The target was a cyanobacterial (Cyanophyceae) protein containing a MerR-type helix-turn-helix domain.

Target sequence: MEGKFYTSTEASEITHCSRRQLQYWREKGVIVPTVNSSGKGRNVYYSKADLLALTVMEQLLSIGLNFEVCHAALVTLREQEPWLFDESVPEEKMKRLMLLPTRSPEQPLQLAEFDKQVALEALCHGQTVIPFWSDRIHQLLRDNLKSFSS

The site combined helical surfaces around Ile63 and from Lys116 to His125 with a strand carrying Pro131, Phe132 and Trp133. Charged target residues, including Arg96 and Arg136, accompanied these nonpolar patches. The binder was a 65-residue miniprotein with an N-terminal loop and two helices.

Starting binder sequence: QAPVEYEDLTEEQKKELENHLDLLLEFYEEAQKASGTGTPEEYEEKRELYKQRMKDFADLIEKFA

Here is the predicted structure of the unmutated complex.
Amino acid sequence: MEGKFYTSTEASEITHCSRRQLQYWREKGVIVPTVNSSGKGRNVYYSKADLLALTVMEQLLSIGLNFEVCHAALVTLREQEPWLFDESVPEEKMKRLMLLPTRSPEQPLQLAEFDKQVALEALCHGQTVIPFWSDRIHQLLRDNLKSFSS
Amino acid sequence: QAPVEYEDLTEEQKKELENHLDLLLEFYEEAQKASGTGTPEEYEEKRELYKQRMKDFADLIEKFA
């Protein structure tokens, strides 16, 4: 399926991530554009799936989480909710989730469907609860693309 | 500090904790509505509110223990 691709400048404008952030995440392998040439005069282009990943990072950073937590969340979401990063998947398949810290350095966050009782129990045990409404990610990107095209 | 079990809390303690969770969720939903186009001052304000909400949970758990 062919789709539109976006330059780093366009991706930055659409997702509100800075071009410096895009470069940093590319270099760290956190978010690697679908087209990622190396060397002098290199071209990088982001797909809509890549923009969804950028939108996730922007949302997590915007609520005040540090980069290490945001990166761990992204890794967890890619592994357990891959449809979040697939533009063709309808919003009604998206869940309201929460992320909870674990004691494991290999998997520092765990993912669960959001449940108020479970969240309160976790908070009582001193755990941080990070809500994540995944349906809003697709909607936000769609709105940003519409604004960008205006 | 020993964990506090939710079911051992009084109804007033449960309500207080629930109110703080509701405030966190309200903040989260408001932050989601933003497209990331806010001013640096608005962004920093959101960060401080999130931090304060998490601190409020920690403080409540200490009081309830």
């Amino acid at each position: 399926m062919e789709g539109k691709f976006y330059t780093s400048t366009e991706a930055s404008e659409i997702t509100h991530c800075s071009r410096r952030q895009l470069q940093y995440w590319r270099e760290k392998g956190v978010i690697v554009p679908t087209v990622n040439s190396s060397g002098k005069g290199r071209n990088v282009y982001y797909s809509k799936a890549d923009l969804l990943a950028l939108t996730v990072m922007e949302q997590l950073l915007s609520i005040g989480l540090n980069f290490e937590v945001c990166h761990a969340a992204l890794v967890t979401l890619r592994e357990q909710e891959p449809w979040l990063f697939d533009e063709s998947v309808p919003e009604e398949k998206m869940k309201r989730l929460m992320l909870l810290p674990t004691r494991s350095p290999e998997q520092p966050l765990q993912l669960a469907e959001f449940d108020k009782q479970v969240a309160l129990e976790a908070l009582c045990h001193g755990q941080t609860v990070i809500p994540f409404w995944s349906d809003r990610i697709h909607q936000l990107l769609r709105d940003n693309l519409k604004s960008f095209s205006s | 500090q020993a964990p506090v079990e939710y079911e051992d809390l009084t109804e007033e303690q449960k309500k207080e904790l629930e109110n703080h969770l509701d405030l966190l969720l309200e903040f989260y939903e408001e932050a989601q509505k933003a497209s990331g186009t806010g001013t640096p001052e608005e962004y920093e304000e959101k960060r401080e509110l999130y931090k304060q909400r998490m601190k409020d949970f920690a403080d409540l758990i200490e009081k309830f223990a």

All structures and outcomes described here were predicted by a model, and none was measured in an experiment. Each variant was made from the running best, initially the starting design, and compared with it.

## Round 1: E29K

Binder Glu29, in helix 1, formed a salt bridge with target Arg96 and both hydrogen-bonded to and lay against target Trp133. With E29K on the binder, predicted affinity decreased relative to the running best. Lysine still rested on Trp133 but made neither polar interaction. Placing a positive charge near Arg96 was probably unfavorable, and the swap was dropped.

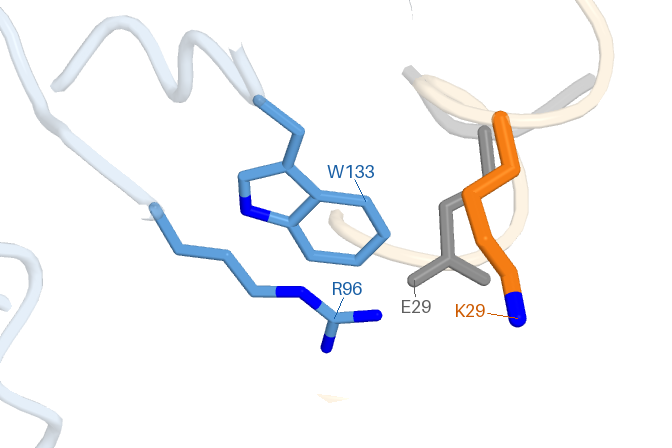
E29K beside target Arg96 and Trp133, with the old side chain in gray, the new one in orange and target residues in blue. In every panel, a dashed line is a polar contact in that particular model; the description keeps to bonds found in a majority of the models.

## Round 2: Y50F

Binder Tyr50, in helix 2, leaned on target Ile63. When Y50F was applied, binding was predicted to stay flat. Phenylalanine kept the contact, suggesting that the hydroxyl added little here. Tyrosine stayed.

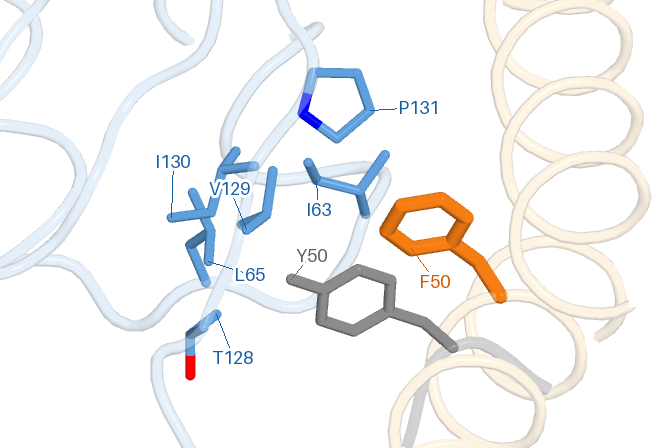
Y50F with target Ile63, Leu65 and Thr128 through Pro131.

## Round 3: F27Y

Binder Phe27, in helix 1, had no consistent contact with the target. The F27Y variant's modelled binding paralleled the running best. Tyrosine only grazed target Ser62, and binder Glu29 lost its packing against target Trp133. The added hydroxyl apparently found no useful partner, and the swap was not kept.

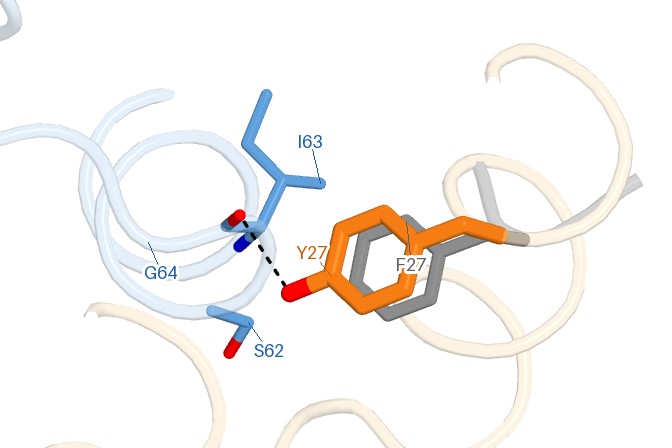
F27Y near target Ser62, Ile63 and Gly64.

## Round 4: L25V/E29D

In helix 1, binder Leu25 nestled against target Phe114, Pro131 and Trp133, while binder Glu29 engaged target Arg96 and Trp133. Taken as a pair, L25V/E29D appeared to disfavor predicted binding and was dropped.

Valine no longer reached Pro131, and aspartate retained only the hydrogen bond to Trp133. Binder Tyr43 also came away from target Ser62. Both swaps preserved chemical character while shortening the side chain, so lost reach was a plausible cause, though neither could be blamed alone.

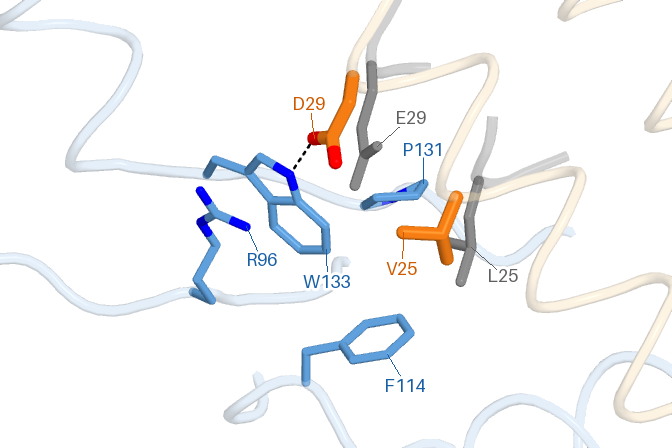
L25V/E29D with target Arg96, Phe114, Pro131 and Trp133.

## Round 5: Q32W

Binder Gln32, in helix 1, lay against target Arg136. In the prediction, Q32W looked like a worse binder than the running best. The indole touched target Phe132, Trp133, Arg136 and Ile137, but binder Tyr28 lost its hydrogen bond to the Trp133 backbone. The bulky ring may have gained its contacts by disturbing the surrounding fit. Glutamine stayed.

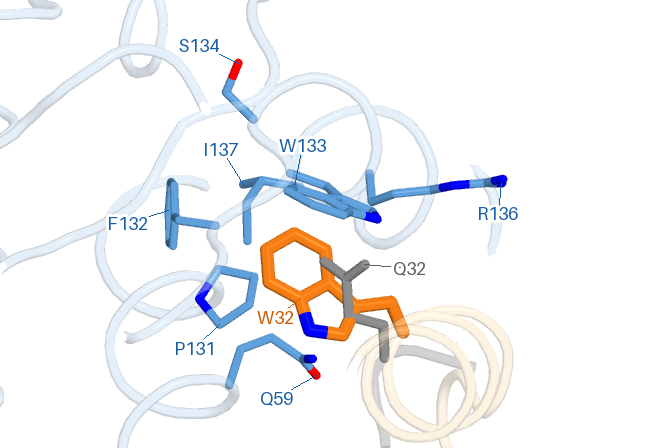
Q32W among target Gln59, Phe132, Trp133, Arg136 and Ile137.

## Round 6: G36N

Binder Gly36, late in helix 1, brushed target His16 and Glu58. Against the target, G36N was predicted to perform worse than the running best. Asparagine made only glancing contacts with target His16, Leu140, Asp143 and Asn144. These did not explain the decline, although a polar side chain can cost more to desolvate than such contacts repay. Glycine was retained.

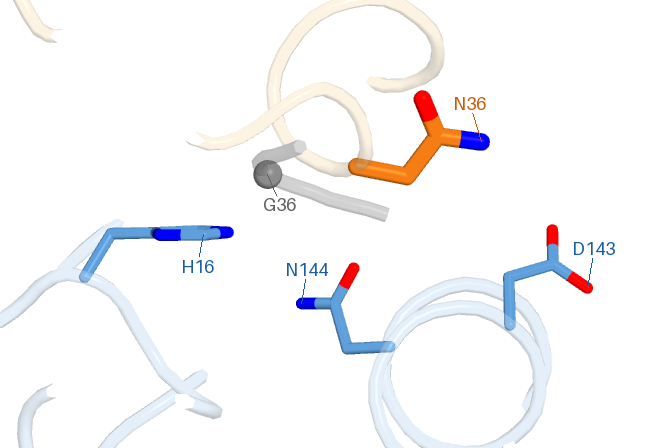
G36N near target His16, Asp143 and Asn144, with the old binder laid onto the new pose.

## Round 7: R47K

Binder Arg47, in helix 2, rested on target Gly64. With R47K on the binder, computed affinity matched the running best. Lysine, also long and positively charged, made the same contact, so the guanidinium group seemed dispensable. The running best was unchanged.

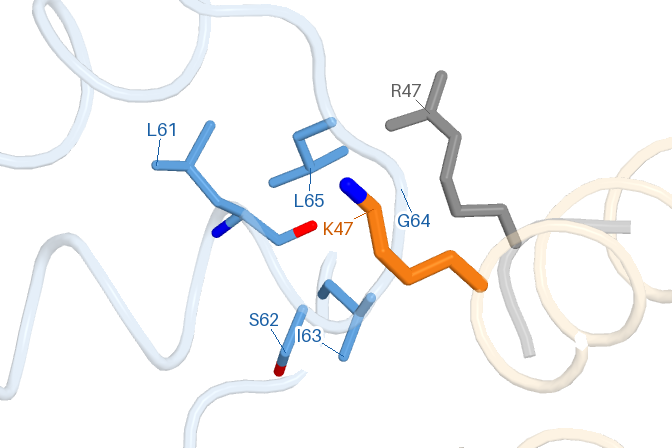
R47K beside target Leu61 through Leu65.

## Round 8: P3S

Binder Pro3, in the N-terminal loop, sat against target His125. When P3S was applied, predicted binding went up.

Serine itself only skimmed target Cys124 and His125. Elsewhere, binder Val4 settled against Cys124, and the backbone of binder Gly36 hydrogen-bonded to target Glu58. Binder Tyr50 traded target Ile63 for Thr128, while binder Glu29 lost its packing against target Trp133. Removing proline's backbone constraint may have let the binder seat differently. P3S was carried forward.

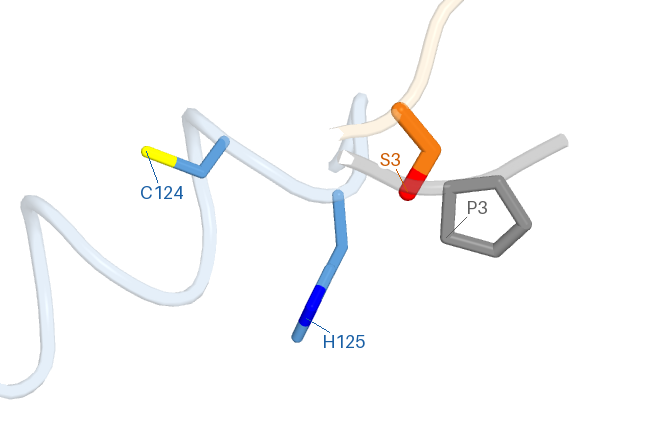
P3S with target Cys124 and His125.

## Round 9: A31F/F57I

Binder Ala31, in helix 1, touched target Ile63, and binder Phe57, in helix 2, touched target Leu123. In modelled binding, A31F/F57I outperformed the running best.

The new Phe31 covered target Ser62 as well as Ile63, and Ile57 kept the Leu123 contact. Binder Ser3, Glu29 and Tyr50 gained packing against target His125, Trp133 and Ile63, respectively. Binder Leu21 left target Lys116, binder Tyr28 left Ile63, and the Gly36 hydrogen bond disappeared. The redistributed nonpolar bulk may have fitted better, but neither swap was tested alone. Both were carried forward.

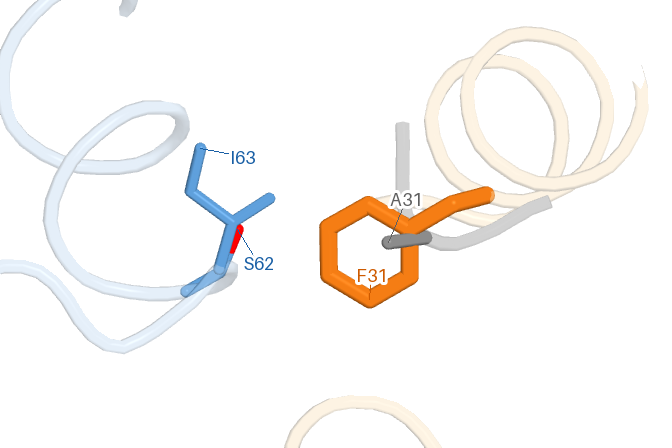
A31F against target Ser62 and Ile63.

## Round 10: L9A/Y28L

Binder Leu9, in the loop, grazed target Cys124. Binder Tyr28, in helix 1, lay against target Pro131 and Trp133 and hydrogen-bonded to the backbone of both. Together, L9A/Y28L appeared to disfavor predicted binding by a large margin and was dropped.

Alanine still grazed Cys124, and Leu28 kept the packing but could make neither hydrogen bond. Binder Val4 and Glu29 lost packing against target Cys124 and Trp133, and binder Glu5 lost its hydrogen bond to target His125. Leaving the strand's backbone without a polar partner was a likely cost, though a loosened loop could also have contributed.

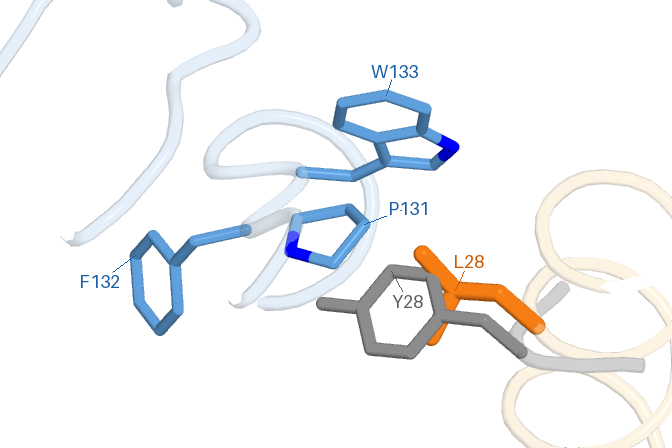
Y28L with target Pro131, Phe132 and Trp133.

## Round 11: V4I

Binder Val4, in the loop, touched target Cys124 and shared a backbone-to-backbone hydrogen bond with it. As modelled, V4I looked like neither a better nor a worse binder than the running best. Isoleucine preserved both interactions, and binder Arg47 gained a hydrogen bond to the backbone of target Leu61. A contact made partly through the main chain probably had little use for an extra carbon. Valine stayed.

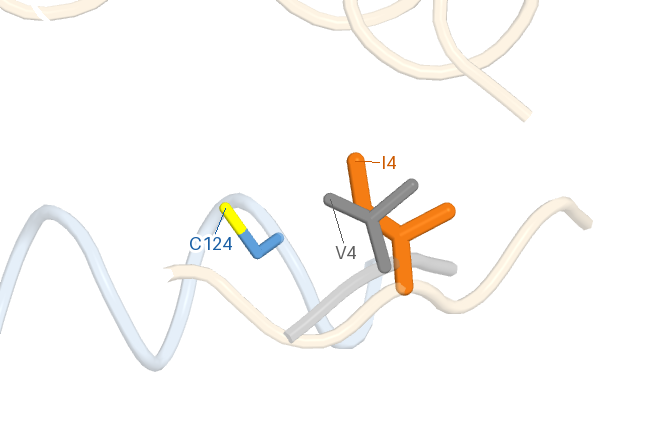
V4I beside target Cys124.

## Round 12: L21E/R47Q

Binder Leu21, in helix 1, pressed against target Leu120. Binder Arg47 rested on target Gly64 and hydrogen-bonded to the backbone of target Ser62. L21E/R47Q was predicted to perform far worse against the target than the running best and was dropped.

Glu21 contacted target Lys116 and Leu120, while binder Glu18 lost its salt bridge and packing with Lys116. Gln47 kept the backbone hydrogen bond and lay against Ser62. A carboxylate forced against a nonpolar leucine seemed the likelier cause, although the pair did not isolate it.

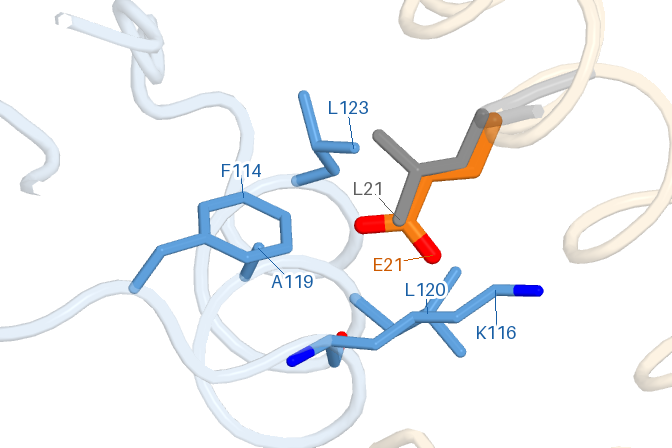
L21E among target Phe114, Lys116, Ala119, Leu120 and Leu123.

## Round 13: L9F/F31N

Binder Leu9 lightly touched target Cys124, and binder Phe31 covered target Ser62 and Ile63. With L9F/F31N on the binder, predicted affinity fell below that of the running best.

Phe9 made fuller contact with Cys124, but binder Val4 lost both its packing and its backbone hydrogen bond there, and binder Ser3 left target His125. Asn31 scarcely reached Ser62 or Ile63. Gains elsewhere, including a hydrogen bond from binder Glu7 to target Gln117, did not compensate. Loop crowding, lost coverage of Ile63, or both could have been responsible. Neither swap was kept.

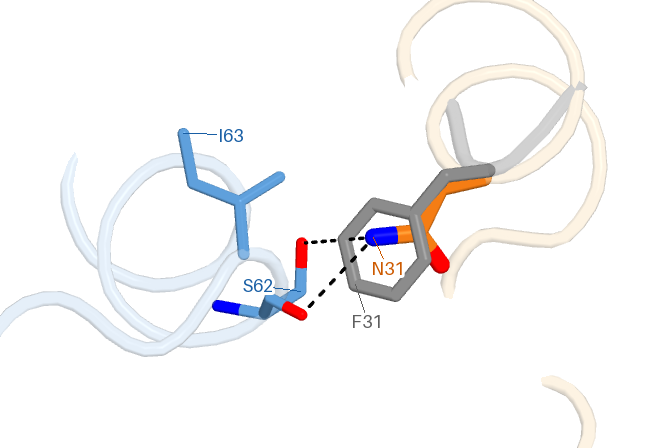
F31N with target Ser62 and Ile63.

## Round 14: F31Q

Binder Phe31, lying over target Ser62 and Ile63, was next changed alone. When F31Q was applied, computed binding stayed flat. Glutamine held the Ile63 contact and hydrogen-bonded to the Ser62 backbone. Among other shifts, binder Tyr28 regained Ile63 and binder Tyr50 bonded to the backbone of target Val129. Reaching this patch seemed to matter more than being aromatic. Phenylalanine remained in the running best.

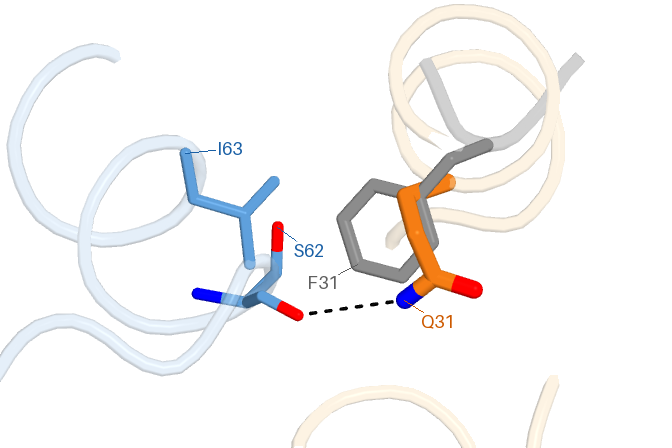
F31Q beside target Ser62 and Ile63.

## Round 15: Y28V/I57S

Binder Tyr28 held target Pro131 and Trp133 through packing and hydrogen bonds to their backbone, and binder Ile57 sat against target Leu123. The predicted binding of Y28V/I57S underperformed the running best.

Valine kept only the Pro131 packing, and serine hardly met Leu123. Binder Leu17 picked up Leu123, and binder Leu21 added target Lys116 and Ala119, apparently without making up the difference. Either smaller side chain could have caused the decline, and both were dropped.

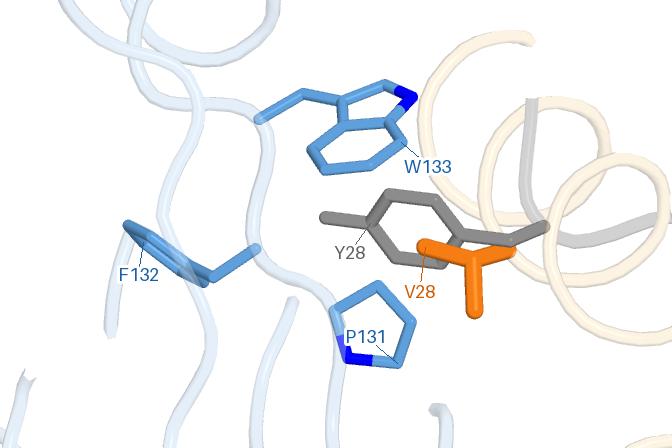
Y28V with target Pro131, Phe132 and Trp133.

## Round 16: E29F/R47W

Binder Glu29 paired with target Arg96 and Trp133, while binder Arg47 met target Gly64 and the Ser62 backbone. Taken together, E29F/R47W appeared binding-neutral in the prediction.

Phe29 spread over target Pro131, Trp133 and Arg136, and Trp47 lay on target Ile63. Binder Leu25 and Tyr28 both lost hold of Trp133, including the tyrosine's hydrogen bond to it. New aromatic packing may have offset these losses and the missing salt bridge. The pair was not adopted.

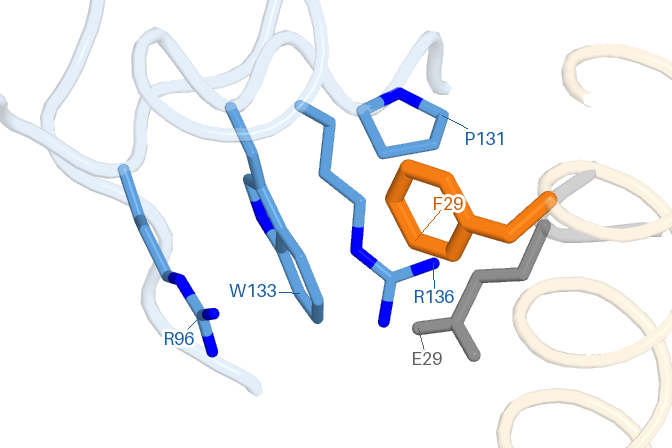
E29F among target Arg96, Pro131, Trp133 and Arg136.

## Round 17: Y28W/E29W

Binder Tyr28 and Glu29 both engaged target Trp133, the first also holding target Pro131 and the second target Arg96. As modelled, Y28W/E29W looked like a worse binder than the running best.

Trp28 touched target Ile63 and Pro131, and Trp29 rested on target Arg136, which binder Gln32 no longer contacted. The backbone of binder Ser35 gained a hydrogen bond to target His16, but neither indole held Trp133 or replaced the original polar interactions. Two adjacent large rings probably fitted the strand poorly, and they were dropped.

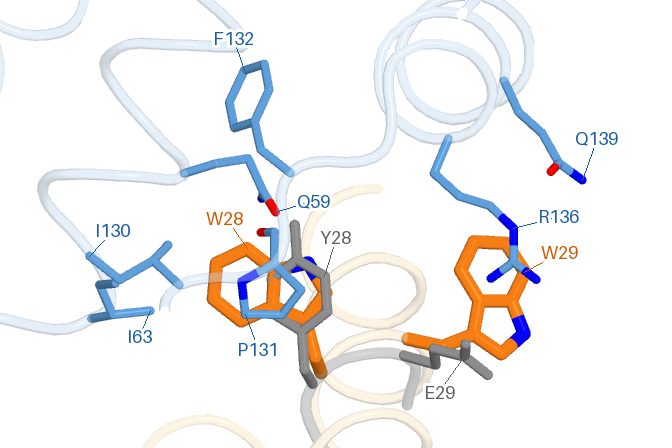
Y28W/E29W with target residues including Ile63, Pro131, Phe132 and Arg136.

## Round 18: R47T

Binder Arg47 touched target Gly64 and hydrogen-bonded to the backbone of target Ser62. Against the target, R47T was predicted to perform on par with the running best. Threonine kept the hydrogen bond, and binder Lys51 took over the Gly64 contact. Neither length nor positive charge seemed necessary at this position. Arginine stayed.

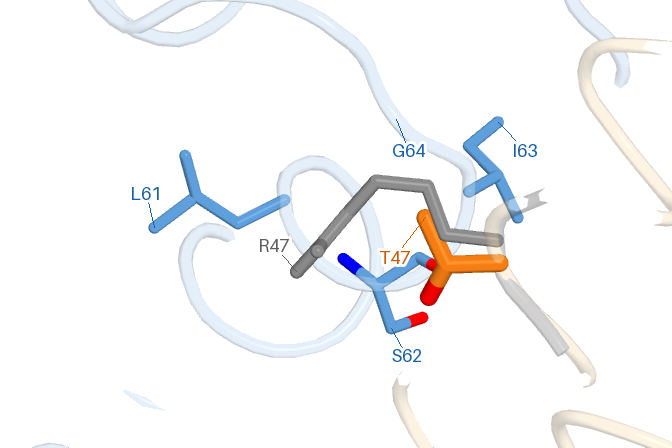
R47T beside target Leu61 through Gly64.

## Round 19: F27A

Binder Phe27 still had no lasting contact with the target. With F27A on the binder, predicted affinity increased relative to the running best. Alanine made no lasting contact either, so the contacts did not explain the gain. An indirect effect on the binder's own packing was possible. The swap was kept.

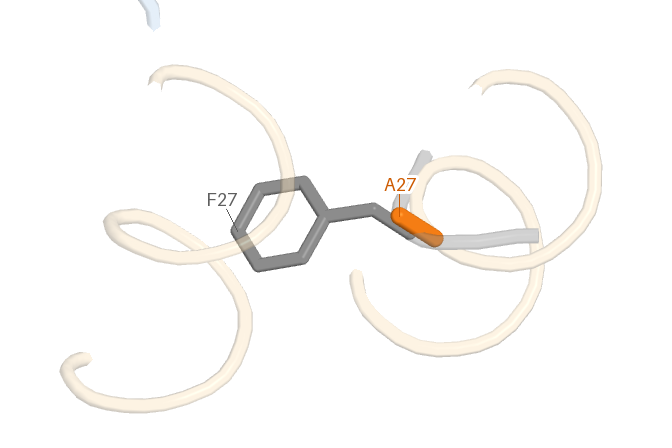
F27A, with no target residue close enough to be drawn.

## The overall best

The best design was P3S/F27A/A31F/F57I, which was predicted to bind far better than the start and had a confidently modelled interface.

Final binder sequence: QASVEYEDLTEEQKKELENHLDLLLEAYEEFQKASGTGTPEEYEEKRELYKQRMKDIADLIEKFA

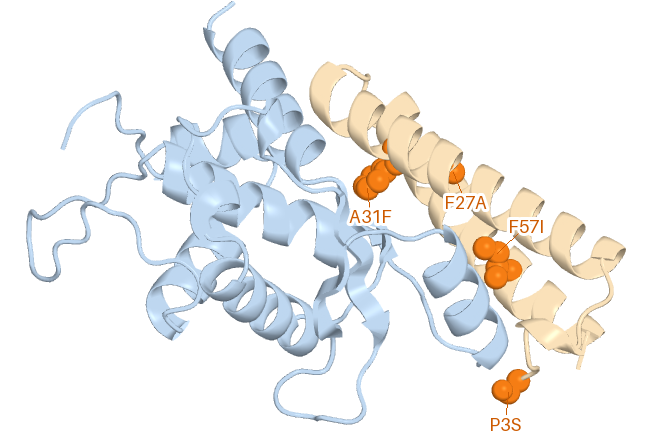
The whole final complex, with the target in pale blue, the binder in pale orange and side chains that differ from the start as orange spheres.

## What the target wanted

The predictions favored a binder whose helix 1 matched both the nonpolar surface and the backbone of the target's strand. Binder Leu25 covered target Phe114, Pro131 and Trp133, and binder Tyr28 combined ring packing with hydrogen bonding. Every variant replacing Tyr28 fared worse, though each carried a second swap. Binder Glu29 suited target Arg96 and Trp133, with phenylalanine tolerated alongside R47W.

On the target's helices, the favored designs placed nonpolar binder residues 21 and 57 against target Leu120 and Leu123, and acidic binder Glu18 and Asp22 beside target Lys116. Binder position 31 did best with enough reach for target Ile63, supplied by phenylalanine or glutamine. In the binder's loop, serine was preferred to proline at 3, next to the backbone hydrogen bond from position 4 to target Cys124. Alanine was preferred to an aromatic ring at binder position 27, while 47 accepted varied side chains and 50 did not need its hydroxyl.

On the binder, the predictions argued against lysine at 29, tryptophan at 32 and asparagine at 36. Paired swaps also cautioned, less directly, against a charge at 21, shorter side chains at 25 and 29, and small polar residues at 31 and 57.